# Nanobody mutations against a 6-carboxy-5,6,7,8-tetrahydropterin synthase

The site on 6-carboxy-5,6,7,8-tetrahydropterin synthase from Thermoflavifilum posed a problem of mixed chemistry. Hydrophobic side chains lay among acidic, basic and polar ones, so a binder had to cover nonpolar surface while also accommodating charges.

Target sequence, possibly a single domain: MNRVRVTRVFHFEAAHALYGYDGKCRHIHGHGYELHVTLMGEPLQDPSHPKQGMVMDFGDIKQCIQQHIIEQFDHALLLCKHTPFIELADALQQHTDRIVWLDYTPTCENLVIDFARRIQSVLPAHVQLHHLTLYETPSSYASWYAEDQPA

Starting nanobody (VHH): QVQLQESGGGLVQAGGSLRLSCAASERISSLESMGWFRQAPGREREFLAQIRWSDGRTYYAESVKDRTTISRDNAKNTVYLEMNNLNADDTGIYFCAALKRIPGKPNSLSLYWGQGTQVTVSS

The two are predicted to dock like this:
């Protein structure tokens, strides 16, 4: 049995604001996010399977991450709905559909946790999410590892 | 269409407690959450507490979490706010809010406000 990790990299741009933060991040500002998705599993062994030899087809990985993360977050404004920012909802929504109202403060750490949950809910049974790394700048990132989580 | 009615405001002695309620005029379809905000004179409206309707999970502003409780009565479409150990900084208008999901726009919310109820804390 050989278990292999496969990684695909995605990019999206989003703005956010961290309500109540004691620095500049309390203001609306943007990042070019880079998401590294690492999956793990045994390559399919059935010689008659159209995807034999793969943990998961990179095209299928692309479609999965695009559909469940990138399409929602790319070019969006990310705001916590448990803050006074919700007062802006009607006014903002008159001018844009690209708002994501979140149950949490949209820090890099919280985003990567949310992304892990979204990905785990849609992966095939034979494929595991090994880890995610989300860069909010070229030098600043947060990582989520499955092995770090409680059983 | 949906109207929110706050009650329980008024004059309160410093160190006392407030207990507010907010009833929706009708059951709100696609209700995401209900909660409370307040606005002191000359300041921006401030989030206090919210309860997610699907599972009852509560969220509190850090500044008030130690003395504040939000609760609900699902059958009466009513949310409650209790806040203890009041001081002059708690004076303001307290607003009930309801968040409704918009059909066909999964990332959008519709926000409904009550008219507000005045709470005045005296020494």

All structures, and every gain, loss or neutral effect, were computational estimates rather than measurements. Numbering runs sequentially along each chain and follows no antibody scheme.

In the starting model, the nanobody's CDR1 and CDR2 faced target loop residues Lys81, His82 and Asp103. CDR3 reached Ile86 and Gln93 in a helical stretch and Trp101 on a strand, while the framework covered Pro84 through Glu87. Each candidate was built on, and compared with, the best design so far, called the template. Mutations always refer to the nanobody.

## Gln50Ala and Ser108Leu

Predicted binding strength for the Gln50Ala and Ser108Leu candidate was far below the template's. Gln50 in CDR2 had hydrogen-bonded to and rested against target His82, while Ser108 in CDR3 only grazed target Gln93. Alanine could not supply that hydrogen bond, and leucine added nonpolar bulk beside an amide. The candidate had no reliable pose, and either change could have been responsible.

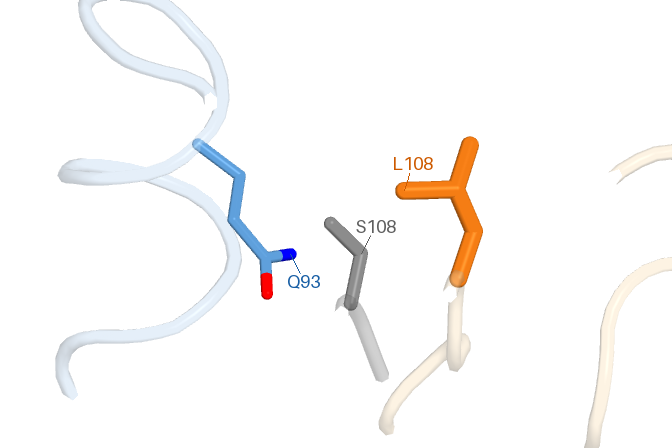
Ser108Leu near target Gln93, overlaid on the template's pose, with the old side chain gray, the new one orange and target residues blue. The close-ups each come from a single predicted structure, whose polar contacts are dashed; the text goes by what most predictions agree on, which may be fewer bonds.

## Glu32Tyr and Arg52His

The Glu32Tyr and Arg52His candidate was predicted to be strongly affinity-lowering. Glu32 in CDR1 had formed a salt bridge with target Lys81, and Arg52 in CDR2 another with target Asp103. Neutral tyrosine and mostly uncharged histidine probably gave up both pairings, and no dependable pose emerged.

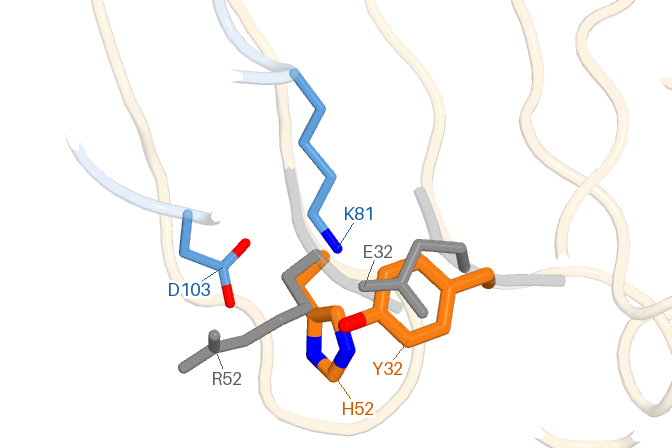
Glu32Tyr and Arg52His overlaid on the template's pose, with target Lys81 and Asp103.

## Arg52Lys and Leu99Ile

Arg52Lys with Leu99Ile tended to leave modelled binding alone. Lysine kept the salt bridge to target Asp103, and isoleucine in CDR3 lay against target Ile86 as leucine had. Preserving charge at one position and hydrophobic bulk at the other seemed sufficient, but with no gain the template was retained.

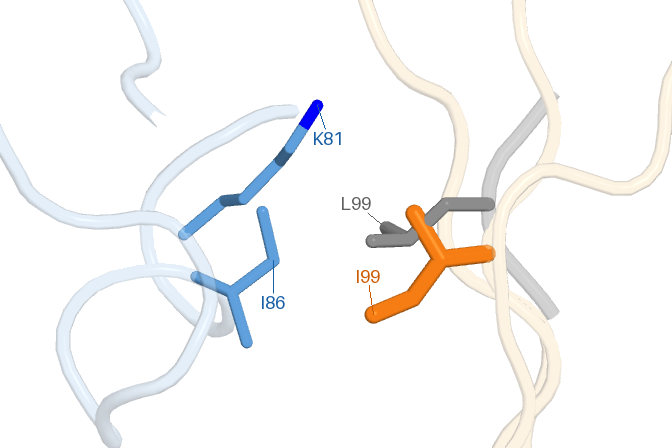
Leu99Ile with target Lys81 and Ile86.

## Leu109Gly

Leu109Gly yielded a much looser predicted binder. Leu109 in CDR3 had leaned on target Trp101 and hydrogen-bonded through its backbone to target Gln93. Glycine kept the backbone groups but removed the side chain and added flexibility. The lack of a credible pose suggested that leucine helped seat the loop.

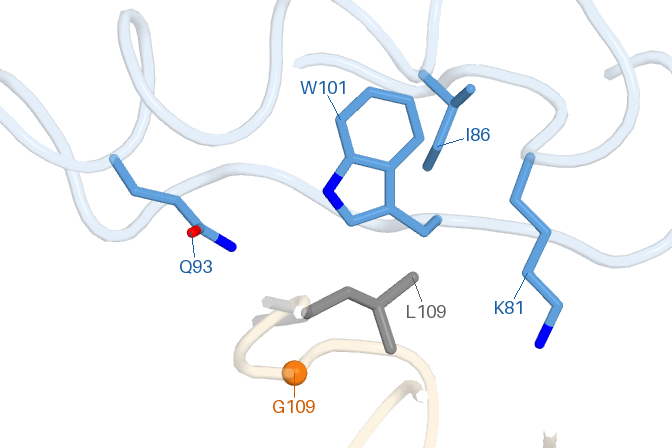
Leu109Gly with target Lys81, Ile86, Gln93 and Trp101.

## Leu99Val and Leu109Ala

The bottom line on Leu99Val with Leu109Ala was much poorer computed binding. Both mutations shortened CDR3 leucines, which had touched target Ile86 and Trp101, respectively. Thinner hydrophobic coverage was a plausible cause of the unresolved pose, though the effect of valine could not be separated.

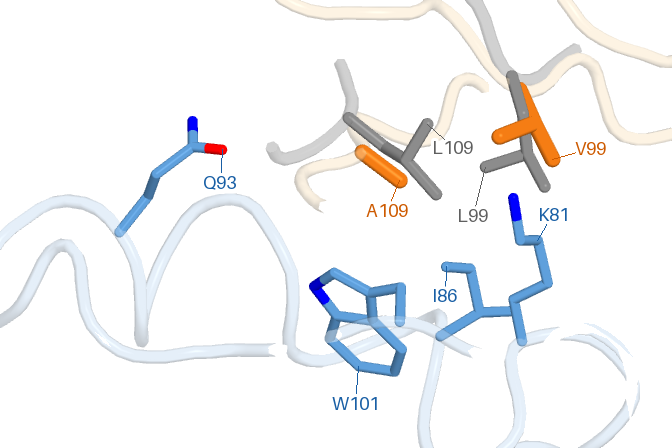
Leu109Ala and Leu99Val with target Lys81, Ile86, Gln93 and Trp101.

## Glu32Thr

After Glu32Thr, predicted binding was sharply reduced. Short, neutral threonine could not reproduce the salt bridge to target Lys81, and the model settled on no clear pose. Glu32 had also sat near the like charge of target Asp103, but its pairing with lysine apparently outweighed that repulsion.

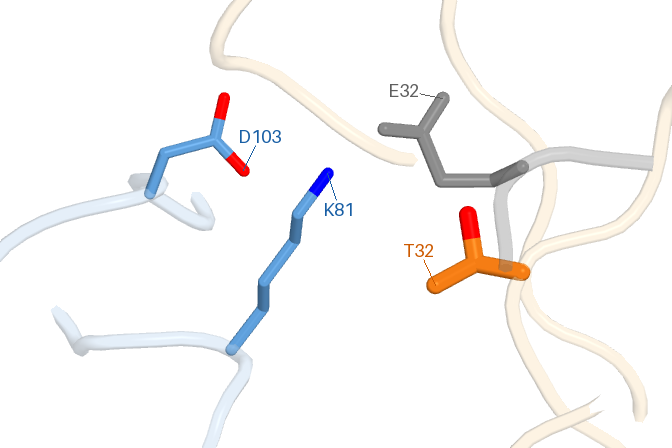
Glu32Thr with target Lys81 and Asp103.

## Glu32Tyr and Leu111Ala

With Glu32Tyr and Leu111Ala, modelled binding strength fell far below the template's. Tyrosine lacked the charge that had paired with target Lys81, and alanine trimmed a CDR3 side chain resting on target Ile86. No trustworthy pose remained. Losing the glutamate might have been enough, so little could be concluded about position 111.

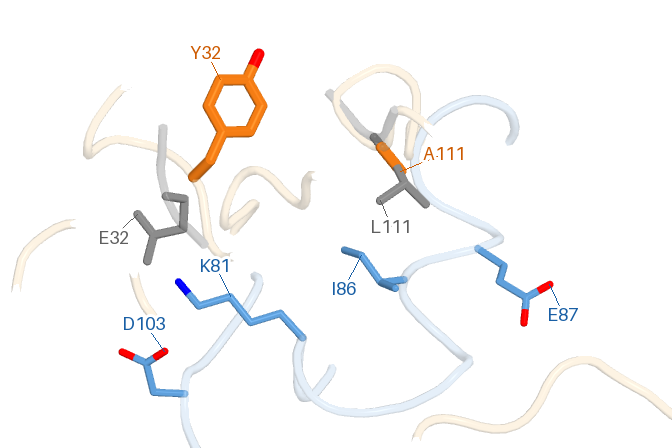
Glu32Tyr and Leu111Ala overlaid on the template's pose, with target Lys81, Ile86, Glu87 and Asp103.

## Ile102Met and Ser108Asp

Ile102Met with Ser108Asp was computed to be strongly affinity-lowering. Both original CDR3 residues had only brushed target Gln93, so their contacts did not explain why the pose became uncertain. One possibility was that the new aspartate was unwelcome near target Asp97.

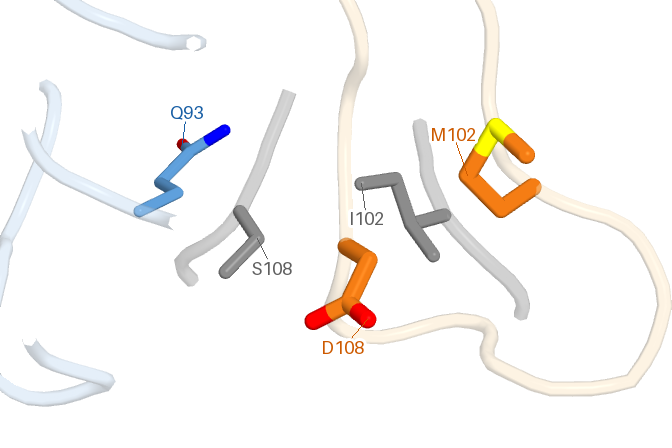
Ser108Asp and Ile102Met overlaid on the template's pose, with target Gln93.

## Gln50Leu and Leu109Thr

Gln50Leu with Leu109Thr greatly worsened predicted binding. Leucine at 50 could not form glutamine's hydrogen bond to target His82, while threonine at 109 offered target Trp101 a smaller, more polar partner. Either could have contributed to the absence of a reliable pose.

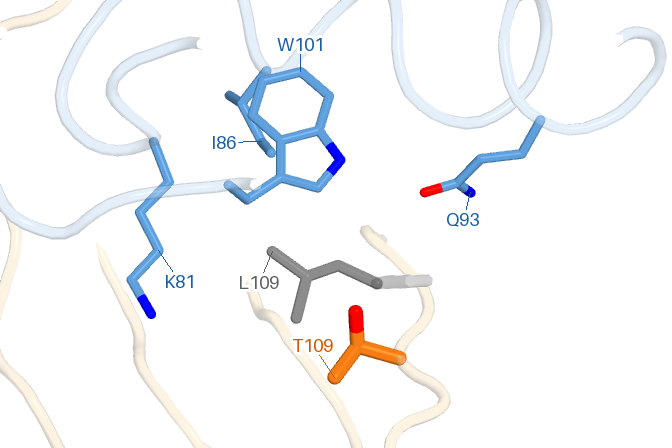
Leu109Thr overlaid on the template's pose, with target Lys81, Ile86, Gln93 and Trp101.

## Glu32Ala and Leu109Val

Together, Glu32Ala and Leu109Val yielded a far looser binder in the prediction, with no convincing pose. Alanine removed the charge facing target Lys81, and valine shortened the reach toward target Trp101. Because the salt bridge was also sacrificed, this did not establish whether valine alone could serve.

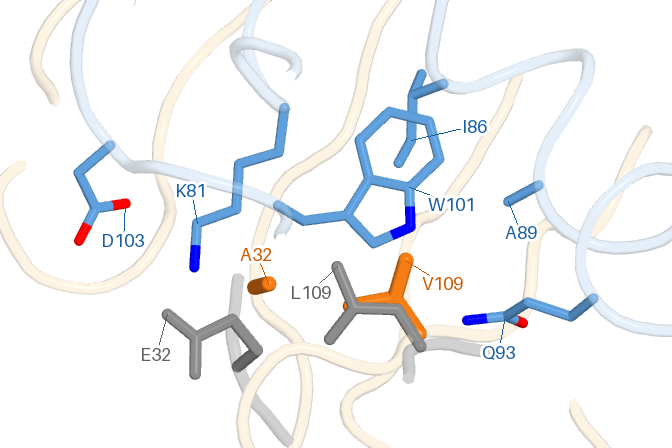
Leu109Val and Glu32Ala with target Lys81, Ile86, Ala89, Gln93, Trp101 and Asp103.

## Leu109Asn

Leu109Asn came down to much poorer predicted binding. Asparagine roughly resembled leucine in shape but presented a polar amide to target Trp101, and the complex could not be placed with confidence. Together with the glycine result, this suggested a need for hydrophobic bulk.

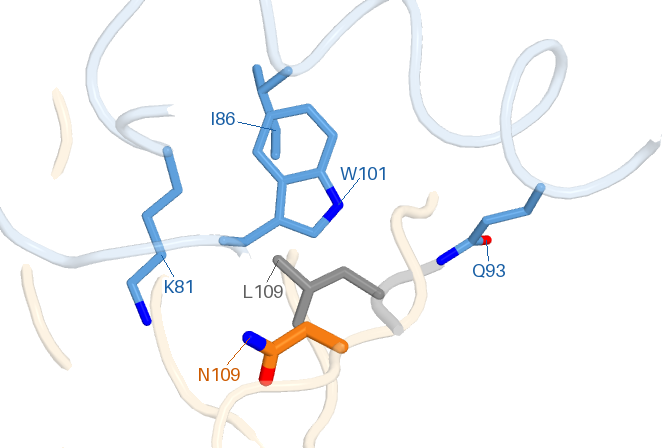
Leu109Asn with target Lys81, Ile86, Gln93 and Trp101.

## Tyr59Asn and Ser108His

After Tyr59Asn and Ser108His, predicted binding improved. Histidine settled against target Gln93 and Asp97, where serine had made only a glancing contact with Gln93. Asparagine in CDR2 merely skimmed target His82 and Asp103, giving up tyrosine's packing on His82.

In the framework, Glu44 gained a hydrogen bond to target Tyr19, while Arg45 and Phe47 lost packing on target Glu87 and Thr83, respectively. Nanobody Glu32 also moved clear of target Asp103. Histidine's larger polar ring plausibly suited its neighbors, but neither mutation was tested alone. This candidate became the template.

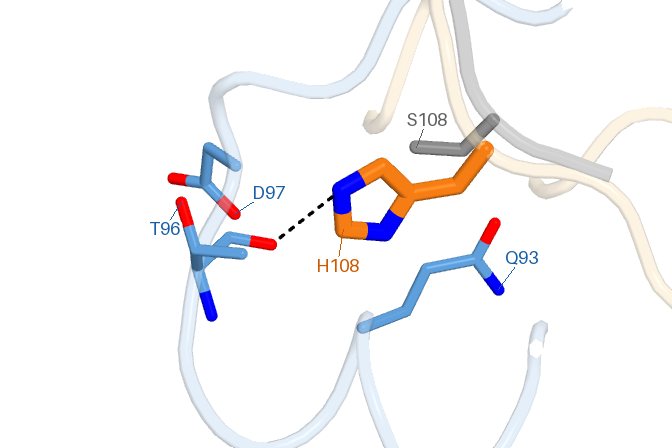
Ser108His with target Gln93, Thr96 and Asp97.

## Gln50Tyr and Leu111Met

Computed binding strength for Gln50Tyr with Leu111Met was lower than the template's. Gln50 had rested on target His82, and Leu111 on target Ile86 and Glu87. Tyrosine may have crowded the histidine, or flexible methionine may have fitted less well, but without a dependable pose the cause stayed open.

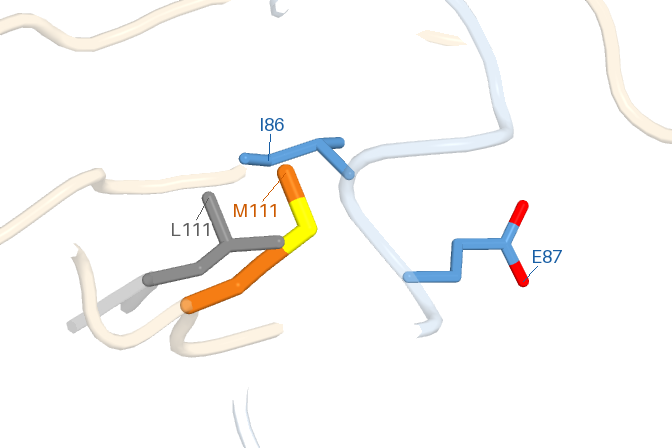
Leu111Met with target Ile86 and Glu87.

## Leu111Pro

Leu111Pro was predicted to be affinity-enhancing. Proline touched target Ala89 in place of leucine's contacts with Ile86 and Glu87. Framework Phe37 and Arg45 picked up packing on those two residues, and CDR3 Asn107 reached target Val100. The ring may have constrained CDR3 while making room for the framework. The mutation was carried forward.

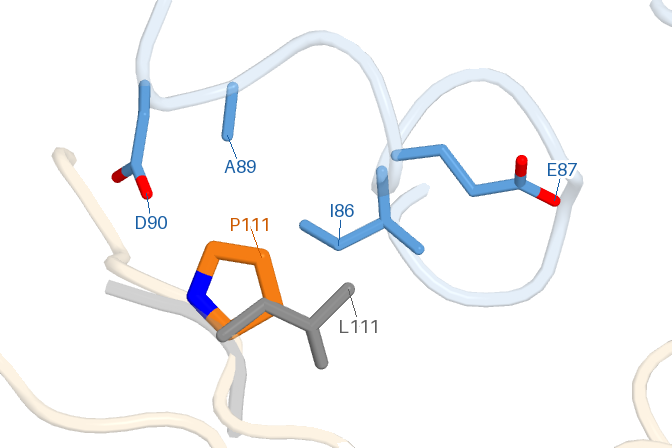
Leu111Pro with target Ile86, Glu87, Ala89 and Asp90.

## Gln50Asn and Asn59Phe

Gln50Asn with Asn59Phe tended to improve modelled binding. The shorter amide at 50 stayed against target His82, while phenylalanine packed on both His82 and Asp103, which asparagine had scarcely reached. In CDR3, Asn107, His108 and Pro111 lost contacts with target Val100, Ile99 and Ala89, respectively. Fuller coverage of His82 may have outweighed these losses, although the credit could not be divided. Both mutations entered the template.

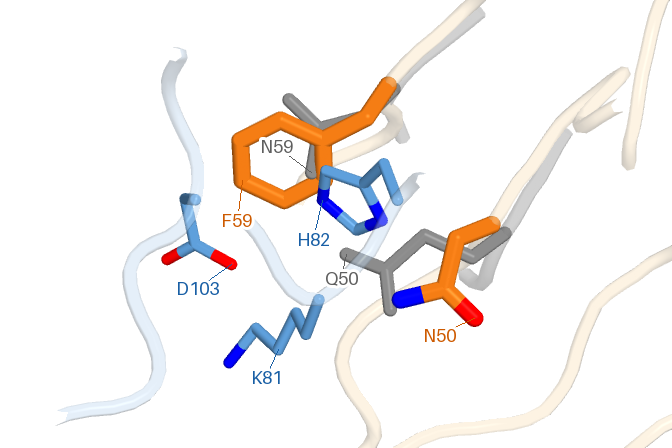
Asn59Phe and Gln50Asn with target Lys81, His82 and Asp103.

## Glu32Tyr and Leu109Phe

Applied to this template, Glu32Tyr and Leu109Phe yielded a much looser predicted binder with no credible pose. Tyrosine could not maintain the salt bridge to target Lys81. Phenylalanine stayed hydrophobic but might have been too bulky beside target Trp101, a question the accompanying loss of charge left unanswered.

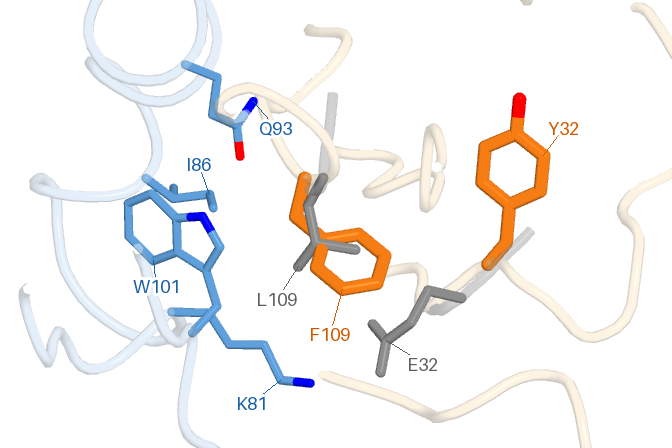
Leu109Phe and Glu32Tyr overlaid on the template's pose, with target Lys81, Ile86, Gln93 and Trp101.

## Glu32Arg and Lys105Ser

The computed verdict on Glu32Arg with Lys105Ser was far poorer binding. Arginine put a positive charge opposite target Lys81, and serine removed the salt bridge that CDR3 Lys105 had made with target Asp97. Disrupting both charge pairs probably accounted for the lack of a clear pose.

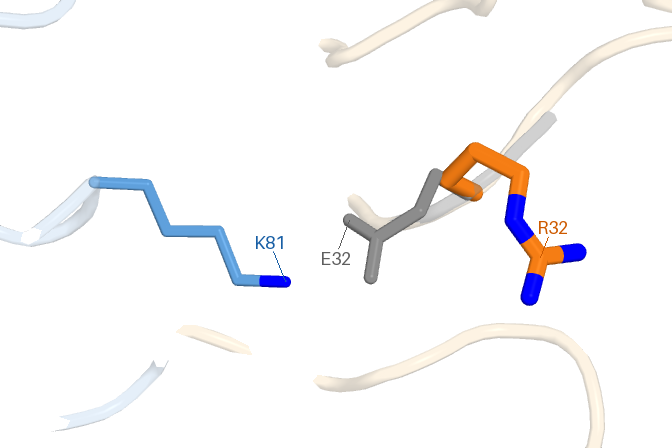
Glu32Arg overlaid on the template's pose, with target Lys81.

## Phe59Met

After Phe59Met, predicted binding was reduced. Methionine still touched target His82 and Asp103, but nanobody Arg52 lost its salt bridge to Asp103, and framework Phe37 and Trp113 lost packing on target Ile86 and Glu87, respectively. The rigid ring seemed to support the wider interface better than a flexible chain, and Phe59 was retained.

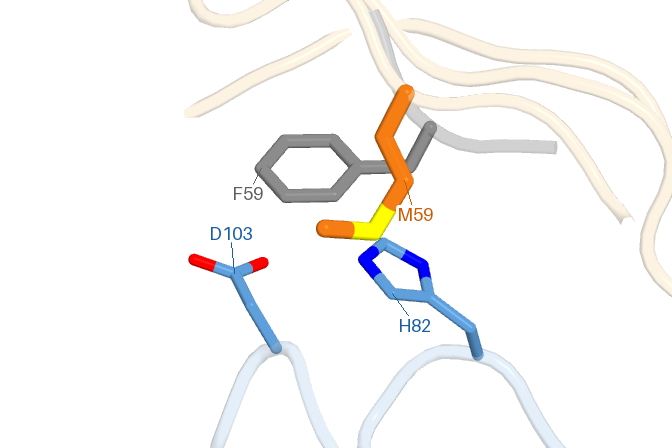
Phe59Met with target His82 and Asp103.

## The resulting design

The best design carried Gln50Asn, Tyr59Phe, Ser108His and Leu111Pro. It was predicted to bind far better than the starting nanobody, with moderate confidence in the modelled interface.

Final sequence: QVQLQESGGGLVQAGGSLRLSCAASERISSLESMGWFRQAPGREREFLANIRWSDGRTFYAESVKDRTTISRDNAKNTVYLEMNNLNADDTGIYFCAALKRIPGKPNHLSPYWGQGTQVTVSS

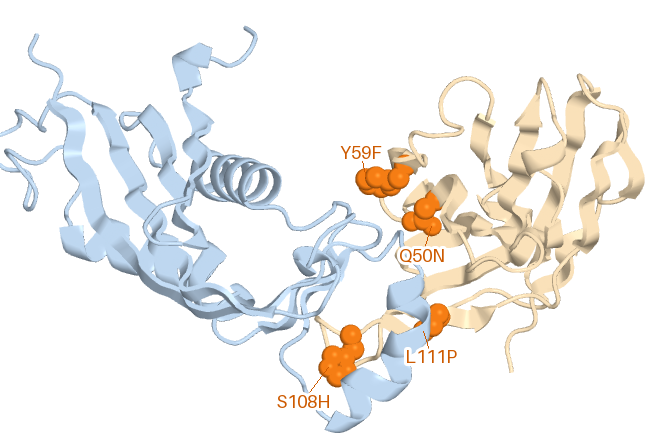
The whole final complex, with the target pale blue, the nanobody pale orange and side chains that differ from the start as orange spheres.

## What the predictions favored

The clearest preferences were for nanobody Glu32 opposite target Lys81 and nanobody Leu109 against target Trp101. Every candidate altering either fared much worse, including single mutations at each. Target Asp103 was matched by a positive residue at 52, with lysine tolerated in a paired change, and target Asp97 by Lys105.

Around target His82, the predictions favored a small amide at 50 combined with phenylalanine at 59. Target Ile86 was covered by leucine or isoleucine at 99 and by framework Phe37 and Trp113. The best model also placed His108 against target Gln93 and Asp97, with hydrogen bonds from nanobody Glu44 to target Tyr19 and nanobody Ser110 to target Asp90. Proline was preferred at 111, even though its own contact did not persist.

The predictions argued against removing or reversing the charge at 32, shrinking 109 or making it polar, and replacing the ring at 59 with methionine. Alanine, leucine or tyrosine at 50 and leucine or aspartate at 108 appeared only in unfavorable pairs, so the case against them was less certain.